Designing a minibinder against endoribonuclease YbeY

A phenylalanine on one of the target's helices is the landmark of this site, with an open β-strand edge and a group of histidines nearby. The target is endoribonuclease YbeY from a candidate division KSB1 bacterium, possibly a single domain of it. Every structure here is computed, and every outcome is inferred from those models without measurement.

Target sequence: MAGLLEKIWQAHGANAAEVEVQFVAEAMICSLHEQFLQDPSPTDIITFDLGVTPDHRRLALLCICPAVAARHARRFHTTLRREIHRLIVHGILHLLGYDDHDPGRRRRMRYRERAILKQLAV

Starting binder, 80 residues: QLLAKPDGDYIVIIFNDDDDDESNRLILLFRFVREEGENTRVWEVTVTVGGRSRTRIVRVELDDDDNGIIAVVEEEDDDQ

Predicted starting complex, target first:
Amino acid sequence: MAGLLEKIWQAHGANAAEVEVQFVAEAMICSLHEQFLQDPSPTDIITFDLGVTPDHRRLALLCICPAVAARHARRFHTTLRREIHRLIVHGILHLLGYDDHDPGRRRRMRYRERAILKQLAV
Amino acid sequence: QLLAKPDGDYIVIIFNDDDDDESNRLILLFRFVREEGENTRVWEVTVTVGGRSRTRIVRVELDDDDNGIIAVVEEEDDDQ
Repeated sequence: MAGLLEKIWQAHGANAAEVEVQFVAEAMICSLHEQFLQDPSPTDIITFDLGVTPDHRRLALLCICPAVAARHARRFHTTLRREIHRLIVHGILHLLGYDDHDPGRRRRMRYRERAILKQLAV
Repeated sequence: QLLAKPDGDYIVIIFNDDDDDESNRLILLFRFVREEGENTRVWEVTVTVGGRSRTRIVRVELDDDDNGIIAVVEEEDDDQ
């Protein structure tokens, strides 16, 4: 995981960032979702790109809800482990400047996401 | 541990990855600033590590792929 993700950052010319993954309960992620976006519905991940912190590290925080991810894994006929890996890659792609605000950018992001996940499975 | 207050005006998240050593504690304080455009809410984040703090502007947007939300620090605060 870490070695492959480091290669992705190098290929895109971005500085390495410290990625913190925090697993949170569904009640917590719904509370965060409601507070940030006025939507109390469950979400599977919240990504924070915190930039350069006071101690001179580039930091990102990924808050992942395993309960929501598990439901998504069952719906899409995959494992919880694979779904969590997908969520982490998705968050990192946002940190690298990808977005999914329109169909073209969403297609590029999904293509890159799938390519990375294929490499991690090896 | 992550702690969030449900009081709408601010969110506090505390990451404590060691025992009780406060020098490594990460504290994120988000304060709501304004809505911007149709899908963006602007927050002010104060990041505190080891008693040192830095305040940045963060744009929080809905991830249209239904995978969550994105909070991104705005770089223009560093221009001033």

At the start, binder Ile11, Phe30, Trp43 and Val60 surround that landmark, target Phe36. The binder's sixth strand pairs with the target's edge, backbone to backbone, from Ile45 to Asp49. Each mutant is made from, and compared with, the best design so far, called the baseline. Edited residues always belong to the binder.

Mutant 1. With asparagine in place of Asp63 and aspartate in place of Ala71, the binder is predicted to keep about the same affinity. Asp63 hydrogen-bonds to target His90 and His94, while Asn63 finds no lasting partner. As the pose shifts, position 71 gives up its strand pairing and bonds to His94 instead, which may compensate. The baseline stays.

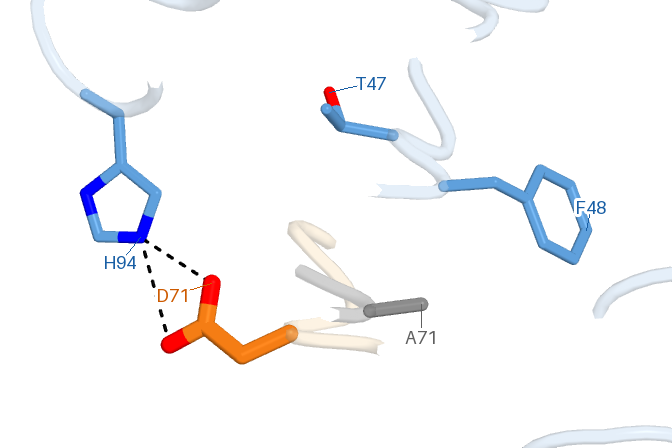
Aspartate in place of Ala71 near target Thr47, Phe48 and His94, with the old side chain gray, the new one orange and target residues blue. Here and below, any dashes link polar atoms that lie close in one sampled model; the description keeps to bonds found in a majority of the models.

Mutant 2. Glutamate in place of Phe15 and valine in place of Ile70 give a binder that is likely looser, by prediction. In the baseline, Phe15 rests against target Gln22 and Ile70 against target His94. The mutant cannot be placed reliably, so lost nonpolar surface is only a possible explanation. Neither edit is kept.

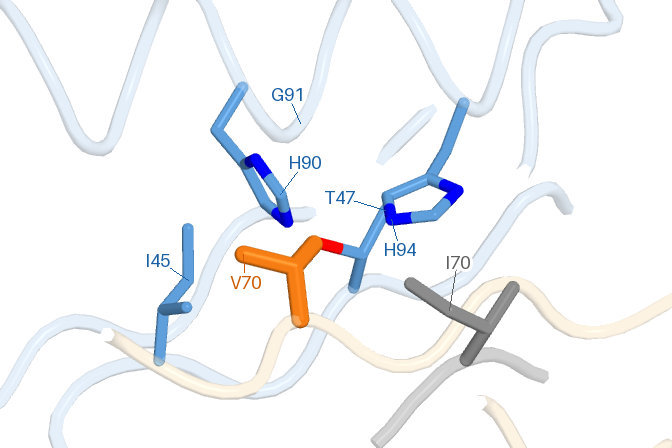
Valine in place of Ile70, overlaid on the baseline pose near target Ile45, Thr47, His90 and His94.

Mutant 3. When introduced together, serine in place of Asn67 and arginine in place of Val72 improve predicted binding. Ser67 loses the asparagine's faint contacts, and Arg72 only grazes target Asp49 and His94. Binder Val73 gains contact with Asp49, but binder Asp65 loses its salt bridge to target Arg110. These contacts do not explain the gain. The mutant becomes the baseline.

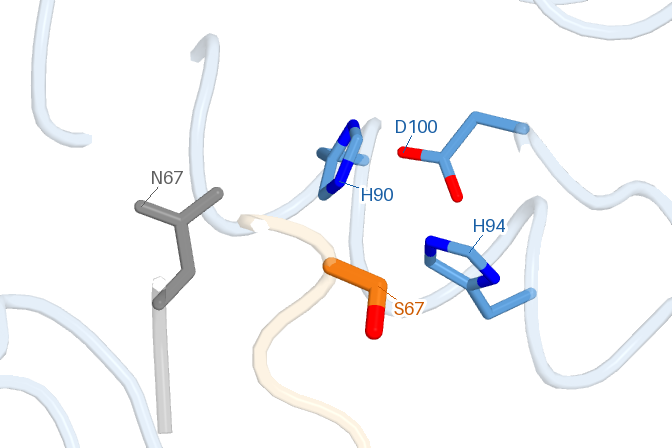
Serine in place of Asn67 near target His90, His94 and Asp100, with the earlier binder overlaid on the new pose.

Mutant 4. Histidine in place of Ala71 and isoleucine in place of Val73 would, on this prediction, weaken binding. The original residues pair with the target backbone at Thr47 and Asp49. That pairing disappears and the pose shifts, although Ile73 still meets target Leu50. Histidine may be too bulky where alanine lies against target Phe48. The baseline stays.

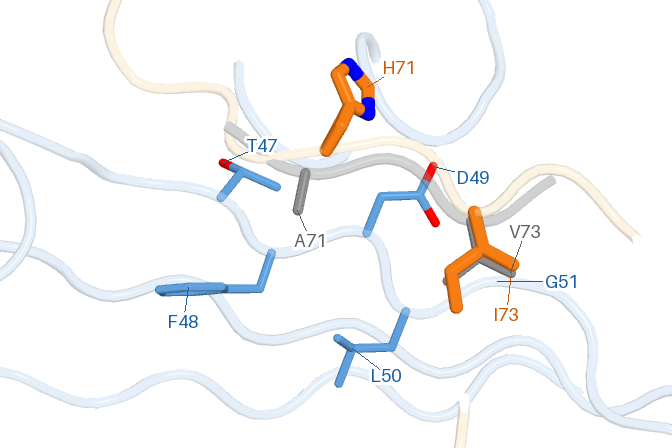
Histidine in place of Ala71 and isoleucine in place of Val73, along target Thr47 to Gly51.

Mutant 5. The mutant with lysine in place of Leu62 and valine in place of Gly68 is predicted to gain affinity. Lys62 keeps the leucine's contact with target Leu37, reaches His33 and forms a salt bridge with Asp39. Where glycine merely brushes the target, Val68 nestles against Leu37, Thr43 and Ile46 and pairs with the backbone of Ile45 and Thr47. Valine suits β-strands, and this strand appears to slip by one residue: binder positions 68, 70 and 72 inherit the roles of 69, 71 and 73. Either edit may contribute, and both carry forward.

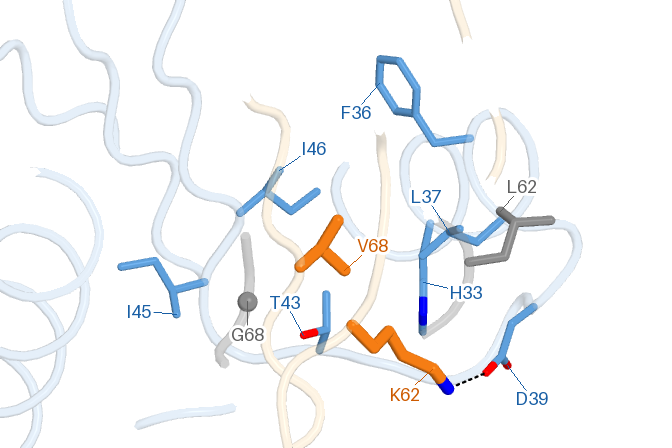
Valine in place of Gly68 and lysine in place of Leu62, among target His33, Leu37, Asp39, Thr43, Ile45 and Ile46.

Mutant 6. Lysine in place of Pro6 and lysine in place of Arg52 leave predicted binding on par with the baseline. Lys6 lies against target Gln35 as proline does. Lys52 has less contact with target Pro54, while binder Val49 picks up target Asp55. These peripheral positions seem tolerant, and the baseline stays.

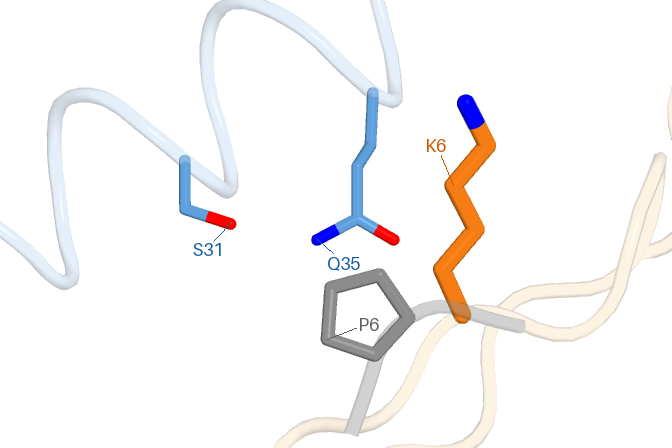
Lysine in place of Pro6 beside target Ser31 and Gln35.

Mutant 7. When introduced together, lysine in place of Leu26, lysine in place of Arg56 and leucine in place of Ile70 have little effect on predicted binding. Lys26 retains target Leu59 and adds a salt bridge to Glu18, and Lys56 still bonds to the target backbone at Leu50. Ile70 lies against target Phe36, Ile46 and Phe48, whereas Leu70 loses these and its strand pairing, touching Thr47 and His94 instead. Gains and losses may cancel. The baseline stays.

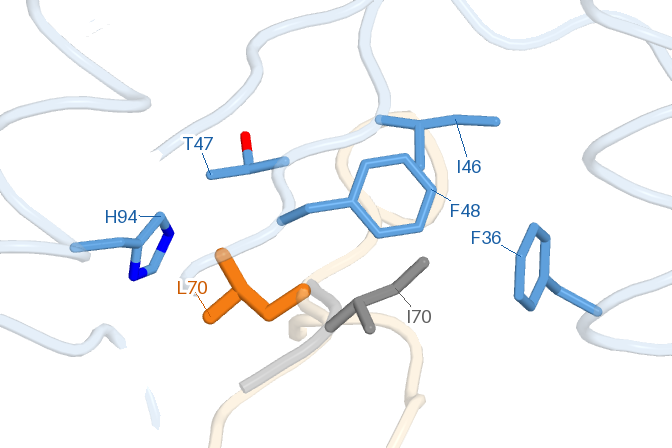
Leucine in place of Ile70 among target Phe36, Ile46, Thr47, Phe48 and His94.

Mutant 8. Arginine in place of Asp17 and tyrosine in place of Arg72 would, on this prediction, strengthen binding. Asp17 has no steady partner, but Arg17 forms salt bridges with target Glu18 and Asp55, despite the nearby target Arg57. Tyr72 preserves the backbone pairing with target Asp49 and extends side-chain contact from Leu50 to Asp49 and Gly51. Better charge matching and broader coverage may both help. This is the new baseline.

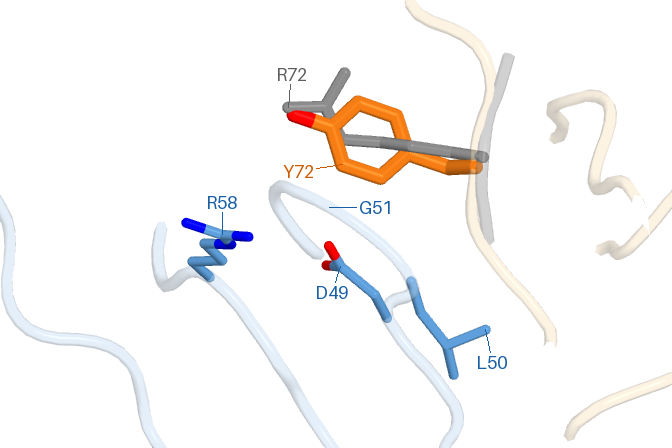
Tyrosine in place of Arg72 beside target Asp49, Leu50, Gly51 and Arg58.

Mutant 9. With leucine in place of Ser53 and histidine in place of Arg54, affinity is predicted to hold steady. Position 53 gives up only a glancing contact. His54 loses the arginine's hydrogen bond to the backbone of target Val52 but still covers Pro54, so that bond seems dispensable. The baseline stays.

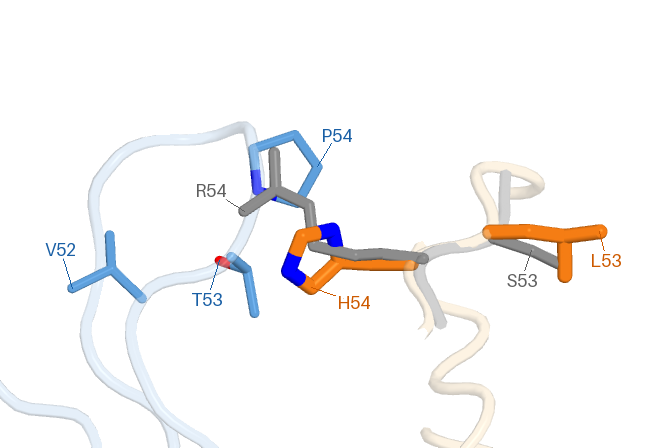
Histidine in place of Arg54 and leucine in place of Ser53, by target Val52, Thr53 and Pro54.

Mutant 10. Serine in place of Arg17 and leucine in place of Ile70 make for a looser binder in the model. Ser17 forfeits the salt bridges to target Glu18 and Asp55. Leu70 this time keeps its strand pairing and target Phe36 and Phe48, losing Ile46. Since Leu70 also appears in the neutral mutant 7, the lost charge is the likelier cause, though the backgrounds differ. Neither edit is kept.

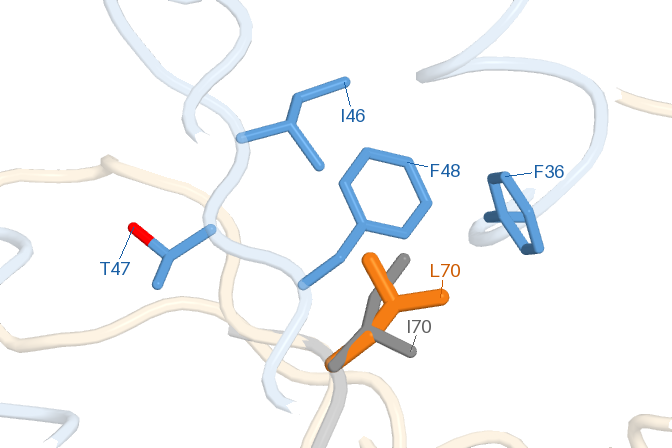
Leucine in place of Ile70 beside target Phe36, Ile46, Thr47 and Phe48.

Mutant 11. When introduced together, tyrosine in place of Leu2, leucine in place of Phe30 and phenylalanine in place of Tyr72 severely impair predicted binding. Position 2 moves from target Gln22 to Met28. Leu30 keeps target Phe36 but misses Phe48, and Phe72 loses the strand pairing and hardly meets Asp49. Binder Ile11 and Ile13 also lose contact with the target's phenylalanines, suggesting a loosened hydrophobic core. No single edit can be blamed, and the baseline stays.

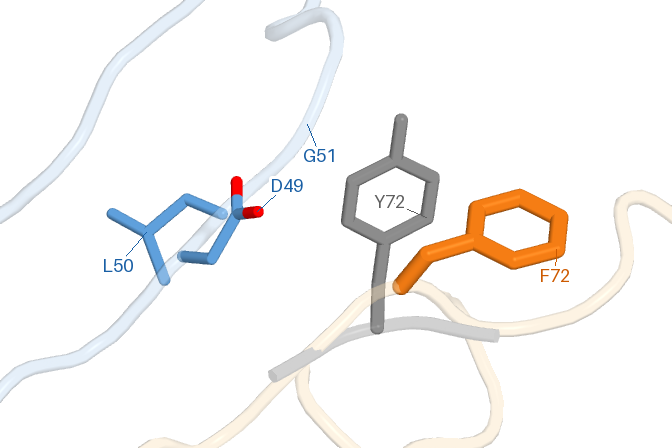
Phenylalanine in place of Tyr72 beside target Asp49, Leu50 and Gly51.

Mutant 12. Phenylalanine in place of Arg56 and glutamine in place of Asp63 would, on this prediction, make binding much weaker. Arg56 donates hydrogen bonds to the backbone of target Leu50 and Val52, which a phenyl ring cannot do. Gln63 leaves target His90 and His94 for His101, and binder Arg41 loses its hold on target Phe36 and Leu37. Polar anchors at separate parts of the site vanish together, plausibly compounding the loss. The baseline stays.

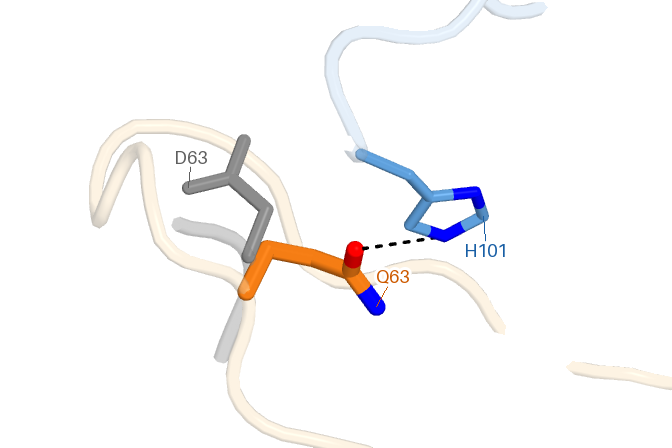
Glutamine in place of Asp63 near target His101, with the earlier binder overlaid on the new pose.

Mutant 13. The mutant with methionine in place of Arg54 and leucine in place of Asp63 is predicted to lose much affinity. No trustworthy pose emerges. Neither new side chain can reproduce the old hydrogen bonds, from Arg54 to target Val52 and from Asp63 to target His90 and His94. Position 54 tolerates histidine, so suspicion leans toward a greasy leucine at a polar site, but this is unproven. Both edits are dropped.

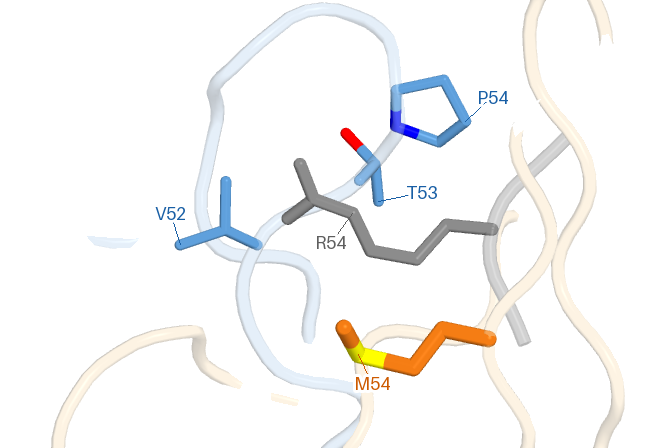
Methionine in place of Arg54, overlaid on the baseline pose near target Val52, Thr53 and Pro54.

Mutant 14. Glycine in place of Phe15 and threonine in place of Val60 yield a far looser binder in the model. Glycine removes the ring that lies across target Glu20 and Leu61, and may also destabilize its own strand. Thr60 bonds to the backbone of target Phe36 but loses Leu37. The pose shifts, and new contacts from binder Tyr10 to target Met28 and Ser31 apparently fail to compensate. The baseline stays.

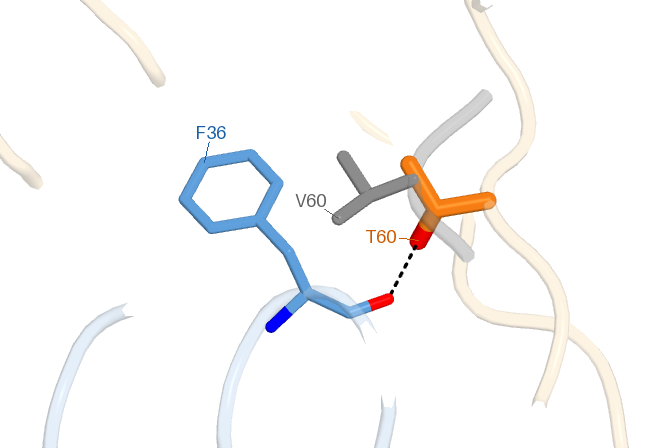
Threonine in place of Val60 beside target Phe36, with the earlier binder overlaid on the new pose.

Mutant 15. When introduced together, lysine in place of Arg41 and methionine in place of Ile70 impair predicted binding. Lys41 still touches target Leu37 and Gln38 but lacks the arginine's hydrogen bonds to Gln38 and the Phe36 backbone. Met70 keeps its strand pairing yet misses target Ile46. Even conservative edits can evidently lose specific contacts. Neither is kept.

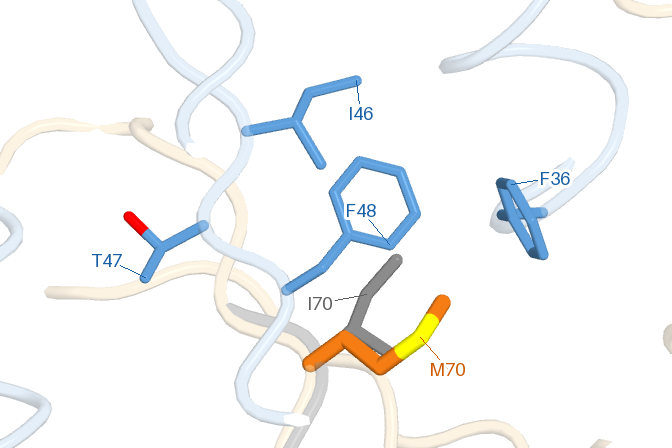
Methionine in place of Ile70 beside target Phe36, Ile46, Thr47 and Phe48.

Mutant 16. Serine in place of Pro6, serine in place of Asp64 and glutamine in place of Asp65 would, on this prediction, make binding stronger. Ser6 adds a hydrogen bond to target Gln35. Ser64 trades a salt bridge with target Arg106 for side-chain hydrogen bonds to Arg106 and Asp100. Gln65 gives up a salt bridge with target Arg110 and bonds to Arg86. Removing negative charge near Asp100 may outweigh the lost bridges, though no edit is tested alone. All three carry forward.

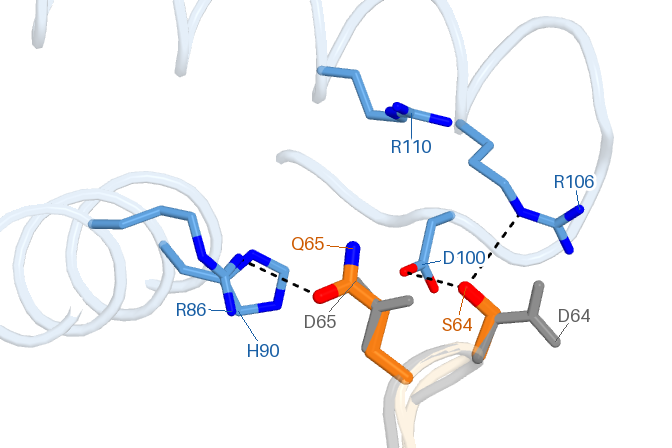
Serine in place of Asp64 and glutamine in place of Asp65, near target Arg86, His90, Asp100, Arg106 and Arg110.

Mutant 17. With lysine in place of Arg52 and arginine in place of Lys62, the binder is predicted to keep its affinity. Lys52 still meets target Pro54. Arg62 retains the hydrogen bond to target His33, the contact with Leu37 and the salt bridge to Asp39, so either long cation seems to serve. The baseline stays.

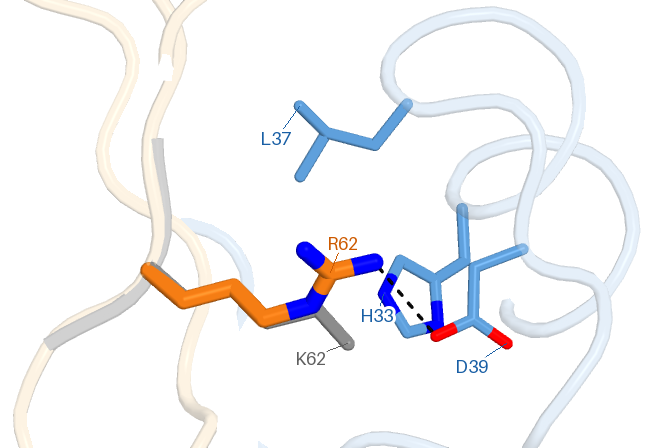
Arginine in place of Lys62 beside target His33, Leu37 and Asp39.

The best design overall is mutant 16, which accumulates the edits of mutants 3, 5 and 8 as well. Its interface is modelled confidently, and it is predicted to bind far better than the starting binder.

Final binder: QLLAKSDGDYIVIIFNRDDDDESNRLILLFRFVREEGENTRVWEVTVTVGGRSRTRIVRVEKDSQDSVIIAYVEEEDDDQ

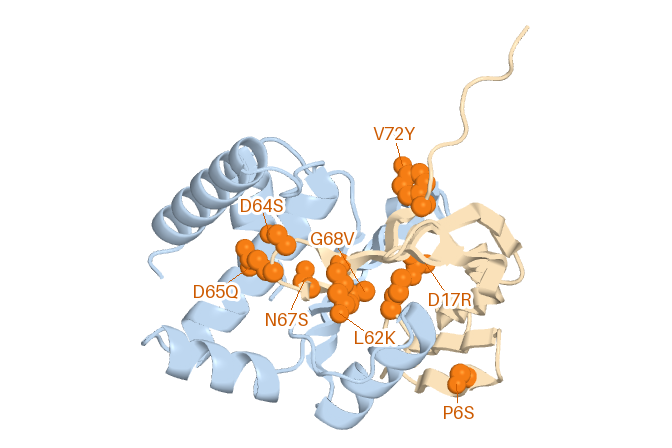
The final complex, with the target pale blue, the binder pale orange and the side chains that differ from the start as orange spheres.

Because edits always arrive in groups, the lessons for single positions remain inferences. The predictions favor a binder strand paired with target Ile45 to Asp49, carrying β-branched Val68 and Ile70 and then Tyr72. Beside it, binder Ile11, Ile13, Phe30, Trp43 and Val60 supply nonpolar cover for the patch around target Phe36, Leu37 and Phe48, while binder Phe15 covers target Glu20 and Leu61.

Around that core, the predictions favor arginine at binder position 17 for target Glu18 and Asp55, and lysine or arginine at 62 for target Asp39. Binder Arg41 and a cation at 56 bond to exposed target backbone. Binder Asp63 suits target His90 and His94, while neutral polar residues at 64 and 65 suit the mixed charges around target Asp100. Binder positions 6 and 52 to 54 allow more freedom. The changes to avoid, by these predictions, are shrinking the binder's aromatic residues at 15 and 30, crowding the paired strand, and putting nonpolar side chains at the hydrogen-bonding positions 56 and 63.